# Side-chain edits at a nanobody–thioredoxin interface

The target is a thioredoxin from Carnobacteriaceae: MKKITKLLTIFSFFLILAACQQNHQVSQAIQEINIEQVDTLPENSIVLFGKASCSACQKAKPILETVLKQENKTMYYLNFDKYTDDKYADKVSDILSTYNFSSVPTVVKIAGNHTAKETLKPSDLKQENITEVFKTFIK

The starting binder is a nanobody (VHH): QVQLVESGGGLVQPGRSLRLSCAASGYNFSNSEVAWYRQAPGKQRELVASIDNDGRTNYADSVKGRFTISRDNGKNTVYLQMNSLKPEDTAVYYCNVGIFDYWGQGTQVTVSS

The two are predicted to dock like this:
């Protein structure tokens, strides 16, 4: 009797944790990463390089998120606002050189040799047809 | 120790020219977009010109044809050539590396008859 009751209590607790993880997964169409993780991303990963303080990024990001949810896809996000300390200057410069961009927002599809296979530049992300552009990009 | 230092501002008559410089130390500009912004008293800070790592430029409509942004990556310096200056160009001019959101102290440009 007591053992069965403990098992049911433990099972109920695991169901609560599973529900929390599922809600967290549903809300994670965009996964923010730290700067050290960029070089570990697999080929064909989609990365938004941006700044939370950038108005163009603020306009583009929700539209991209909507497309990702519709297409059941995930994108990584690097927020350069978190890396303005001088100790990051070399690493930020390396990322710009490696993926060949100089401004934000920029969306990159990663190649297997740690370069950009495809890129959406800030001008691409300001277009009225950004939804169609991004749908094609993530396919 | 990243520092941006603007220079070349001053008082000039309308129709004259100035050349602003932005020199960086502790950071290599060559892979970054660099921009000039200006702020007149009581106004919001506005973009004047930008230059990306490939040398592509962008200008505010109010300065197109009069101002030229350029870069010398060997000197780690970005320039703003300002021709045909007008009183409306009076402002503090700031150099900015947008990725870092780092700003120099600014240089005053005053265009007065």
């Amino acid at each position: 009797m007591k053992k069965i009751t403990k098992l049911l209590t433990i099972f109920s607790f695991f169901l609560i944790l599973a529900a929390c993880q599922q809600n967290h997964q549903v809300s994670q169409a965009i996964q923010e990463i730290n700067i050290e993780q960029v070089d570990t991303l697999p080929e064909n990963s989609i990365v938004l390089f941006g700044k939370a303080s950038c108005s163009a990024c603020q306009k583009a990001k929700p539209i991209l998120e909507t497309v990702l949810k519709q297409e059941n896809k995930t994108m990584y996000y690097l927020n350069f606002d978190k890396y303005t300390d001088d100790k990051y200057a070399d690493k930020v410069s390396d990322i710009l050189s490696t993926y060949n961009f100089s401004s934000v927002p920029t969306v990159v599809k990663i190649a297997g040799n740690h370069t950009a296979k495809e890129t959406l530049k800030p001008s691409d992300l300001k277009q009225e047809n950004i939804t169609e552009v991004f749908k094609t990009f993530i396919k | 120790q990243v520092q941006l230092v603007e220079s070349g501002g001053g008082l000039v008559q309308p129709g004259r020219s100035l050349r602003l410089s932005c020199a960086a130390s502790g950071y290599n500009f060559s892979n970054s977009e660099v921009a000039w912004y200006r702020q007149a008293p009581g106004k919001q800070r506005e973009l004047v010109a930008s230059i990306d790592n490939d040398g592509r430029t962008n200008y505010a409509d109010s300065v197109k044809g009069r101002f030229t942004i350029s870069r010398d990556n060997g000197k780690n310096t970005v320039y703003l050539q300002m021709n045909s200056l007008k009183p409306e160009d009076t402002a503090v001019y700031y150099c900015n590396v947008g990725i870092f959101d780092y700003w120099g102290q600014g240089t005053q440009v005053t265009v007065s008859s």

The site on the target combines helical residues (F80, D86, A89, D90, V92, S93, L96 and S97) with loop residues (K51, T84, D85, N100 to V104, and K121). It thus offers hydrophobic side chains, exposed backbone and charges of both signs. Residues are numbered sequentially along each chain, without an antibody numbering scheme.

Every structure and binding outcome here comes from computation, and none from measurement. Each round edits the baseline, meaning the best design so far, and is judged against it.

## The binder's loops around target K51 and S102

Round 1 makes the edit I99L in CDR3. The binder's I99 rests against target F80, L96 and S103, and its backbone forms a hydrogen bond with target K51. The predicted effect on binding is a large impairment, and the variant has no reliable placement on the target. Leucine and isoleucine have the same size and similar hydrophobicity, so shape is the likely cause: isoleucine branches at the β-carbon, next to the backbone, whereas leucine branches one carbon further out. I99 stays.

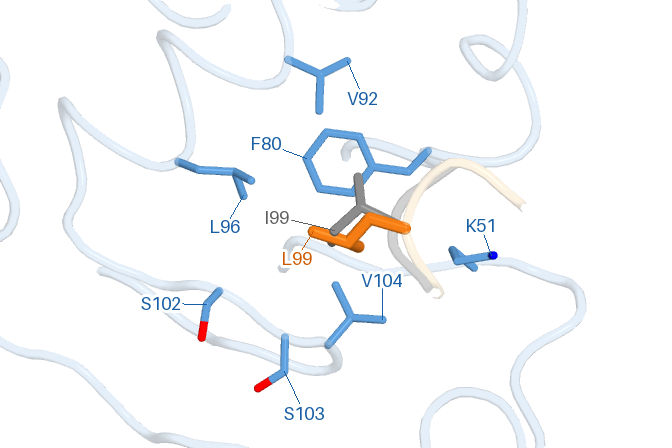
I99L beside target K51, F80, L96 and S103, with the old side chain in gray, the new one in orange and target residues in blue. Only one of the repeated predictions is pictured each time, with dashes for its possible hydrogen bonds; the discussion ignores those that don't recur across predictions.

Round 2 tests N53Y in CDR2, where the asparagine lies against target S102 and is hydrogen-bonded to it. With tyrosine, the binder ends up binding far worse in the model. No dependable complex emerges, and the edit is dropped. A compact amide can donate and accept hydrogen bonds close to the backbone, and a long aromatic side chain probably cannot take its place against this target loop.

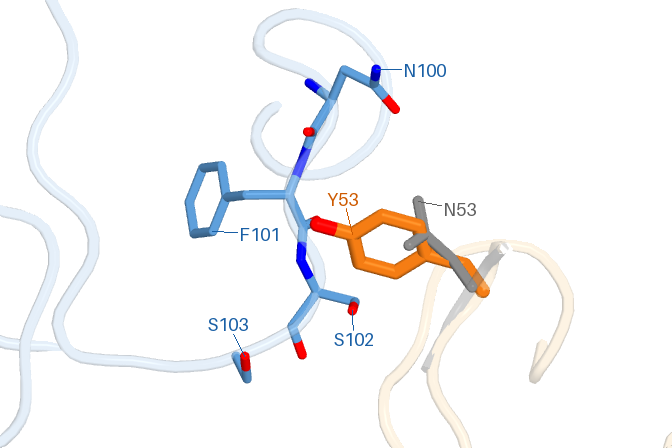
N53Y, laid onto the baseline's pose, near target N100, F101, S102 and S103.

Round 3 introduces D101I in CDR3, replacing an aspartate that only grazes target K51. In this model, the edit appears to leave the binder much worse at binding the target. Its position becomes uncertain, so D101 is kept. So light a contact hardly explains the loss, but charges attract without touching, and an acid near the lysine may contribute something that isoleucine cannot.

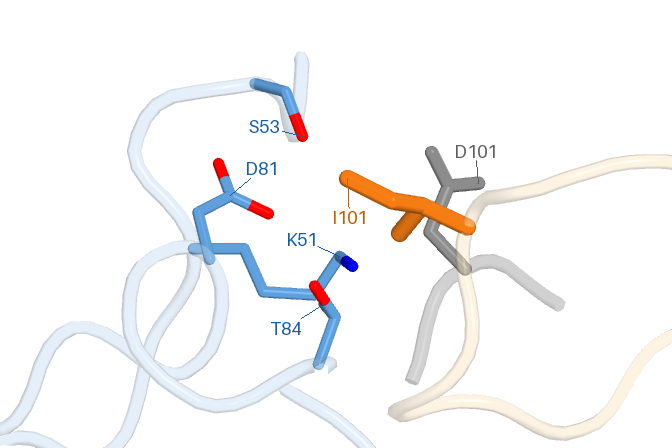
D101I, laid onto the baseline's pose, near target K51, S53, D81 and T84.

Round 4 turns to CDR1 with E33A. The glutamate lies along target S102 and S103 and shares a backbone-to-backbone hydrogen bond with S102. Should this edit be made, recognition of the target is expected to deteriorate sharply. The variant finds no convincing binding arrangement and is set aside. Alanine could in principle make the same backbone bond, which suggests that the glutamate side chain matters in its own right, perhaps by covering the serines and steadying that pairing.

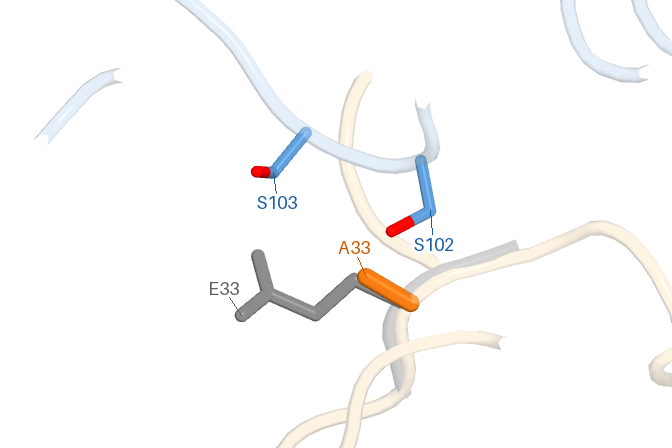
E33A, laid onto the baseline's pose, next to target S102 and S103.

## CDR1 and CDR3 along the target helix

Round 5 makes N31M, at a CDR1 residue that leans on target S97. The variant is predicted to lose affinity for the target. Its contacts cannot be read with confidence, and N31 remains. A short polar amide may simply be a better neighbour for a serine than a long, flexible, nonpolar chain is.

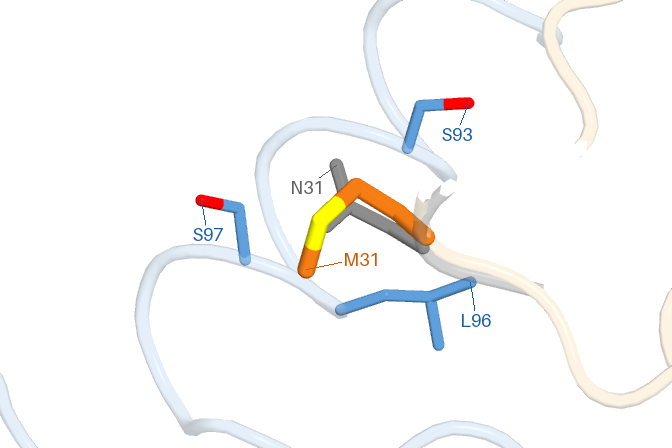
N31M near target S93, L96 and S97.

Round 6 combines Y27T in CDR1 with I99V in CDR3. The binder's Y27 only brushes target A89, S93 and L96, while I99 sits against target F80, L96 and S103 and bonds to K51 through its backbone. The computed verdict on the pair is a probable improvement, and both edits enter the baseline.

T27 now rests on target A89 and forms a hydrogen bond with D90. V99 keeps the packing partners of isoleucine, though the backbone bond to K51 is gone. Elsewhere, the backbone of binder N28 gains a hydrogen bond to target S93, and binder F100 extends its contact to target S93 and L96. Smaller side chains may let both loops settle closer to the helix, and valine preserves the β-branch that leucine lacked. Because the edits arrive together, neither can be given the credit alone.

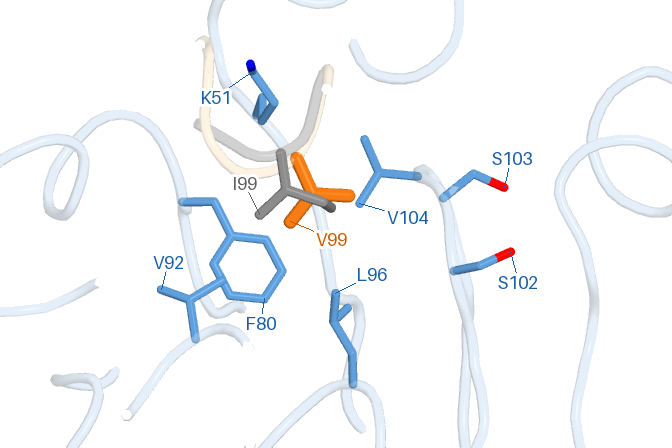
I99V among target K51, F80, V92, L96 and S103.

Round 7 tries F100W in CDR3, where the binder's phenylalanine lies across target A89, V92, S93 and L96. With tryptophan there, the binder ends up with much weaker predicted binding. The model cannot place it securely, and phenylalanine is retained. This largely nonpolar stretch of helix seems to have room for a single ring, but not for the wider indole with its polar NH.

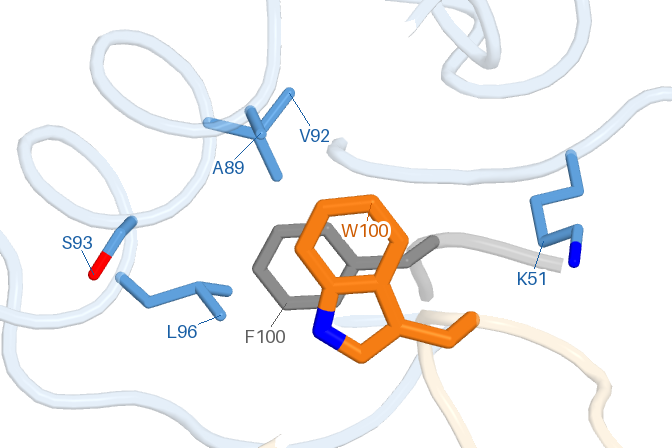
F100W beside target K51, A89, V92, S93 and L96.

Round 8 makes V34M, at a CDR1 position with no consistent contact to the target. In the model, this edit appears to leave the binder far worse at binding. No trustworthy complex results, and V34 stays. The contacts offer no explanation. This position usually points into the core of a nanobody, so a longer side chain might displace the adjoining loop, including binder E33.

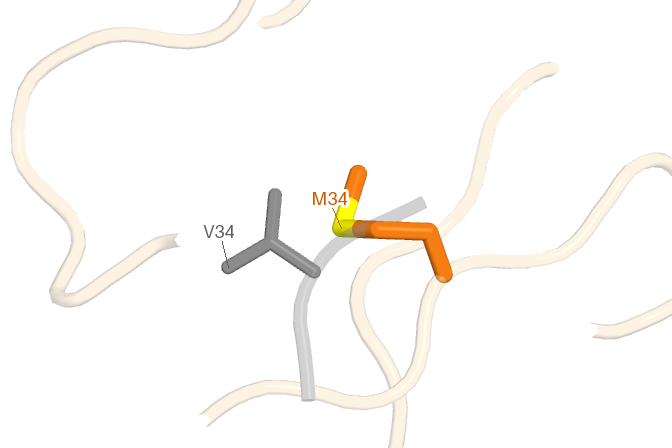
V34M, with no target residue close enough to be drawn.

Round 9 tests S32A in CDR1, where the serine makes only glancing contact with target L96 and S102. With this edit, recognition of the target is predicted to improve, and A32 joins the baseline. Alanine touches the same residues just as lightly, so the contacts do not account for the gain. Burying a hydroxyl without a good hydrogen-bond partner is costly, and removing it may suit a tight space beside the target's leucine.

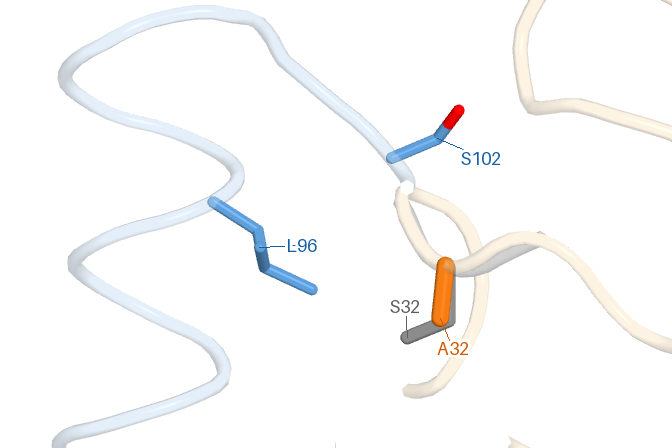
S32A near target L96 and L96's neighbour at the site, S102.

## Loop backbones and close-fitting side chains

Round 10 introduces G98P in CDR3, at a glycine whose backbone is hydrogen-bonded to target K51. The variant is expected to keep roughly the affinity of the baseline. Proline makes the backbone bond too, presumably through its carbonyl oxygen, as it has no amide hydrogen to donate. The loop apparently accommodates the rigid ring without profiting from it, and G98 is carried forward.

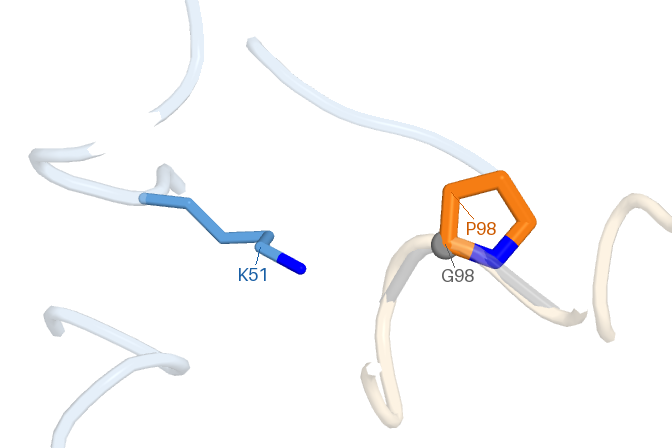
G98P next to target K51.

Round 11 pairs T27P with N28D in CDR1. The binder's T27 touches target A89 and bonds to D90, and the backbone of N28 bonds to target S93. The predicted result is a probable impairment, and neither edit is adopted. P27 still meets A89 but loses the hydrogen bond to D90, while D28 retains the backbone bond to S93. The missing hydroxyl is a plausible cause, although proline's rigidity or a new negative charge near the acidic D90 could also contribute. This round cannot separate them.

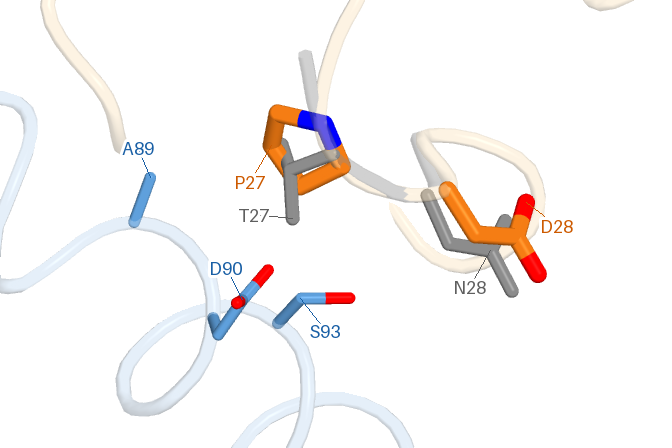
T27P and N28D beside target A89, D90 and S93.

Round 12 makes A32V, at the alanine that lightly touches target L96 and S102. As for this edit, the modelled binder ends up binding far worse, so A32 stays. Valine's own contacts are as faint as alanine's, but binder V2 loses its packing and backbone hydrogen bond with target D86, and T27 loses contact with target A89. These distant losses suggest that the added bulk shifts the loop or tilts the whole binder. Taken with serine, the result points to a position that prefers a side chain both very small and nonpolar.

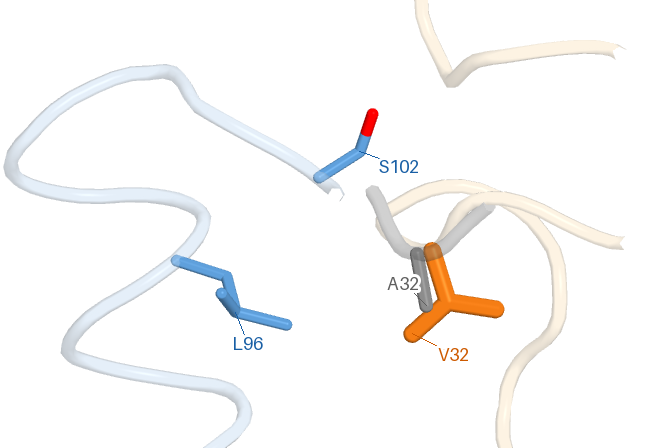
A32V near target L96 and S102.

Round 13 tests V99S, replacing the valine that nestles against target F80, L96 and S103. In this model, the edit appears to leave the binder much poorer at binding the target. The variant lacks a well-defined position and is discarded. Serine probably leaves the space beside F80 and L96 underfilled while bringing a hydroxyl into nonpolar surroundings. Since leucine also fares badly, the position seems to need both hydrophobicity and the β-branched shape shared by isoleucine and valine.

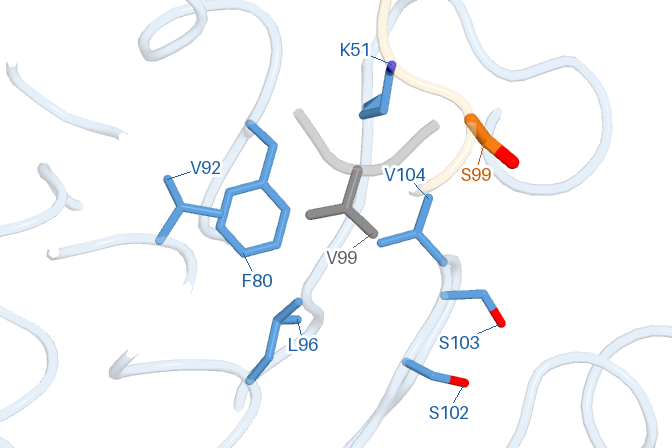
V99S, laid onto the baseline's pose, among target K51, F80, L96 and S103.

## Around target D90 and D86

Round 14 makes T27I on its own, at the threonine that rests on target A89 and bonds to D90. Should it be made, computed recognition of the target will deteriorate greatly, and T27 is therefore kept. Isoleucine preserves the β-branch and the contact with A89, but not the hydrogen bond. Tyrosine and proline also lack that bond, so the likeliest reading is that this position benefits from a hydroxyl held at the right distance for D90. Isoleucine's extra bulk may add to the loss.

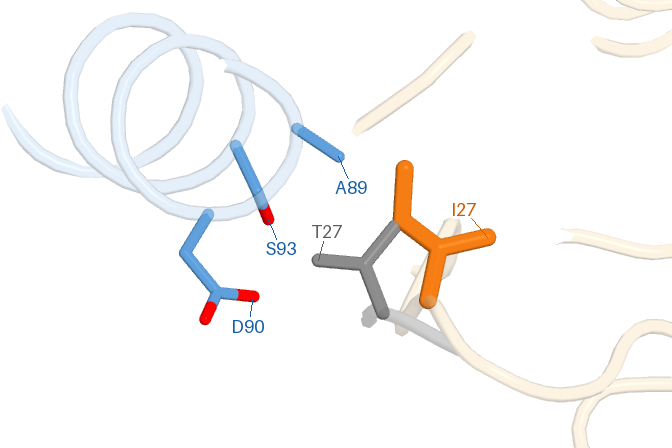
T27I beside target A89, D90 and S93.

Round 15 introduces Y102R in CDR3, where the binder's tyrosine forms a hydrogen bond with target D86. The variant is predicted to gain affinity for the target, and it becomes the baseline. R102 forms a salt bridge with D86 and a hydrogen bond to the backbone of target T84. Binder D101 also comes to rest against T84, while binder F100 gives up its contact with target L96. Arginine's positive charge and multiple donors probably suit this acidic edge well enough to outweigh the lost packing.

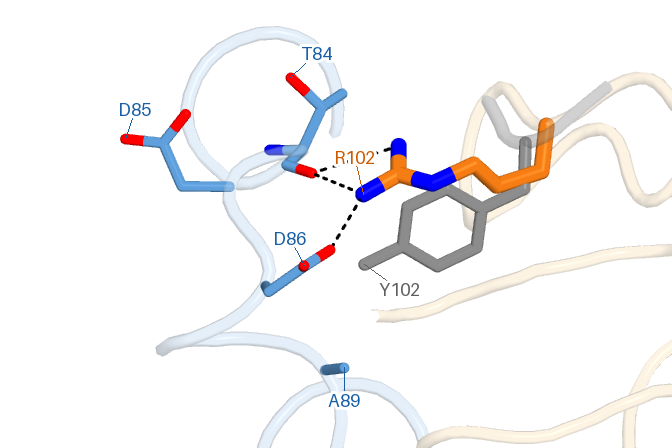
Y102R near target T84, D85, D86 and A89.

## What the target wants from a binder

The best design carries Y27T, S32A, I99V and Y102R, and its predicted binding is far better than that of the starting nanobody. Its sequence is: QVQLVESGGGLVQPGRSLRLSCAASGTNFSNAEVAWYRQAPGKQRELVASIDNDGRTNYADSVKGRFTISRDNGKNTVYLQMNSLKPEDTAVYYCNVGVFDRWGQGTQVTVSS

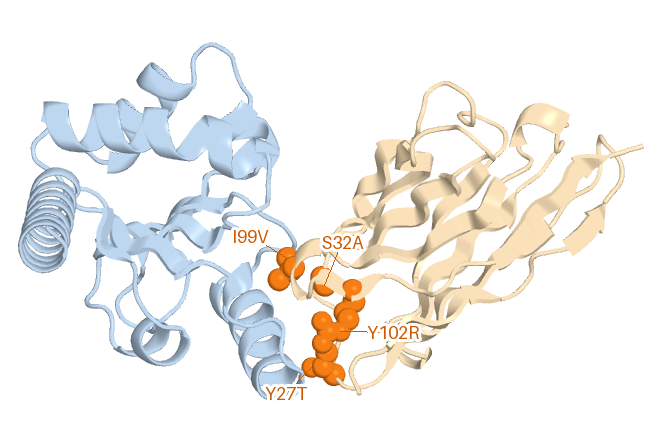
The final complex, with the target in pale blue, the binder in pale orange and the side chains that differ from the start as orange spheres.

In this confidently modelled complex, the hydrophobic centre is formed by binder V99 against target F80, L96 and S103, and binder F100 against target A89, V92 and S93. The predictions favor a β-branched hydrophobic residue at 99 and phenylalanine at 100. Just beside this centre, they favor alanine at binder position 32 over both serine and valine.

Around the centre, the predictions favor polar side chains matched to particular partners. Binder T27 offers a hydroxyl to target D90, R102 offers a positive charge to target D86, and D101 forms a salt bridge with target K51 in the final model. Binder E33 lies along target S102 and S103, N53 touches target S102 and now bonds to target N100, and N31 meets target L96 and S97. Backbone hydrogen bonds add support, from binder Q1 and V2 to target D86, from N28 to S93, from E33 to S102, and from G98 to K51, where proline serves about as well. Binder R56 remains near the like-charged target K121, an untested pairing.

The predictions weigh against leucine or serine at binder position 99, and against larger side chains at 32, 34, 53 and 100. They also disfavor the nonpolar replacements tried at 27, 31, 33 and 101. A faint or absent contact is no assurance that a position can be changed freely, as the large predicted losses at 32, 34 and 101 show.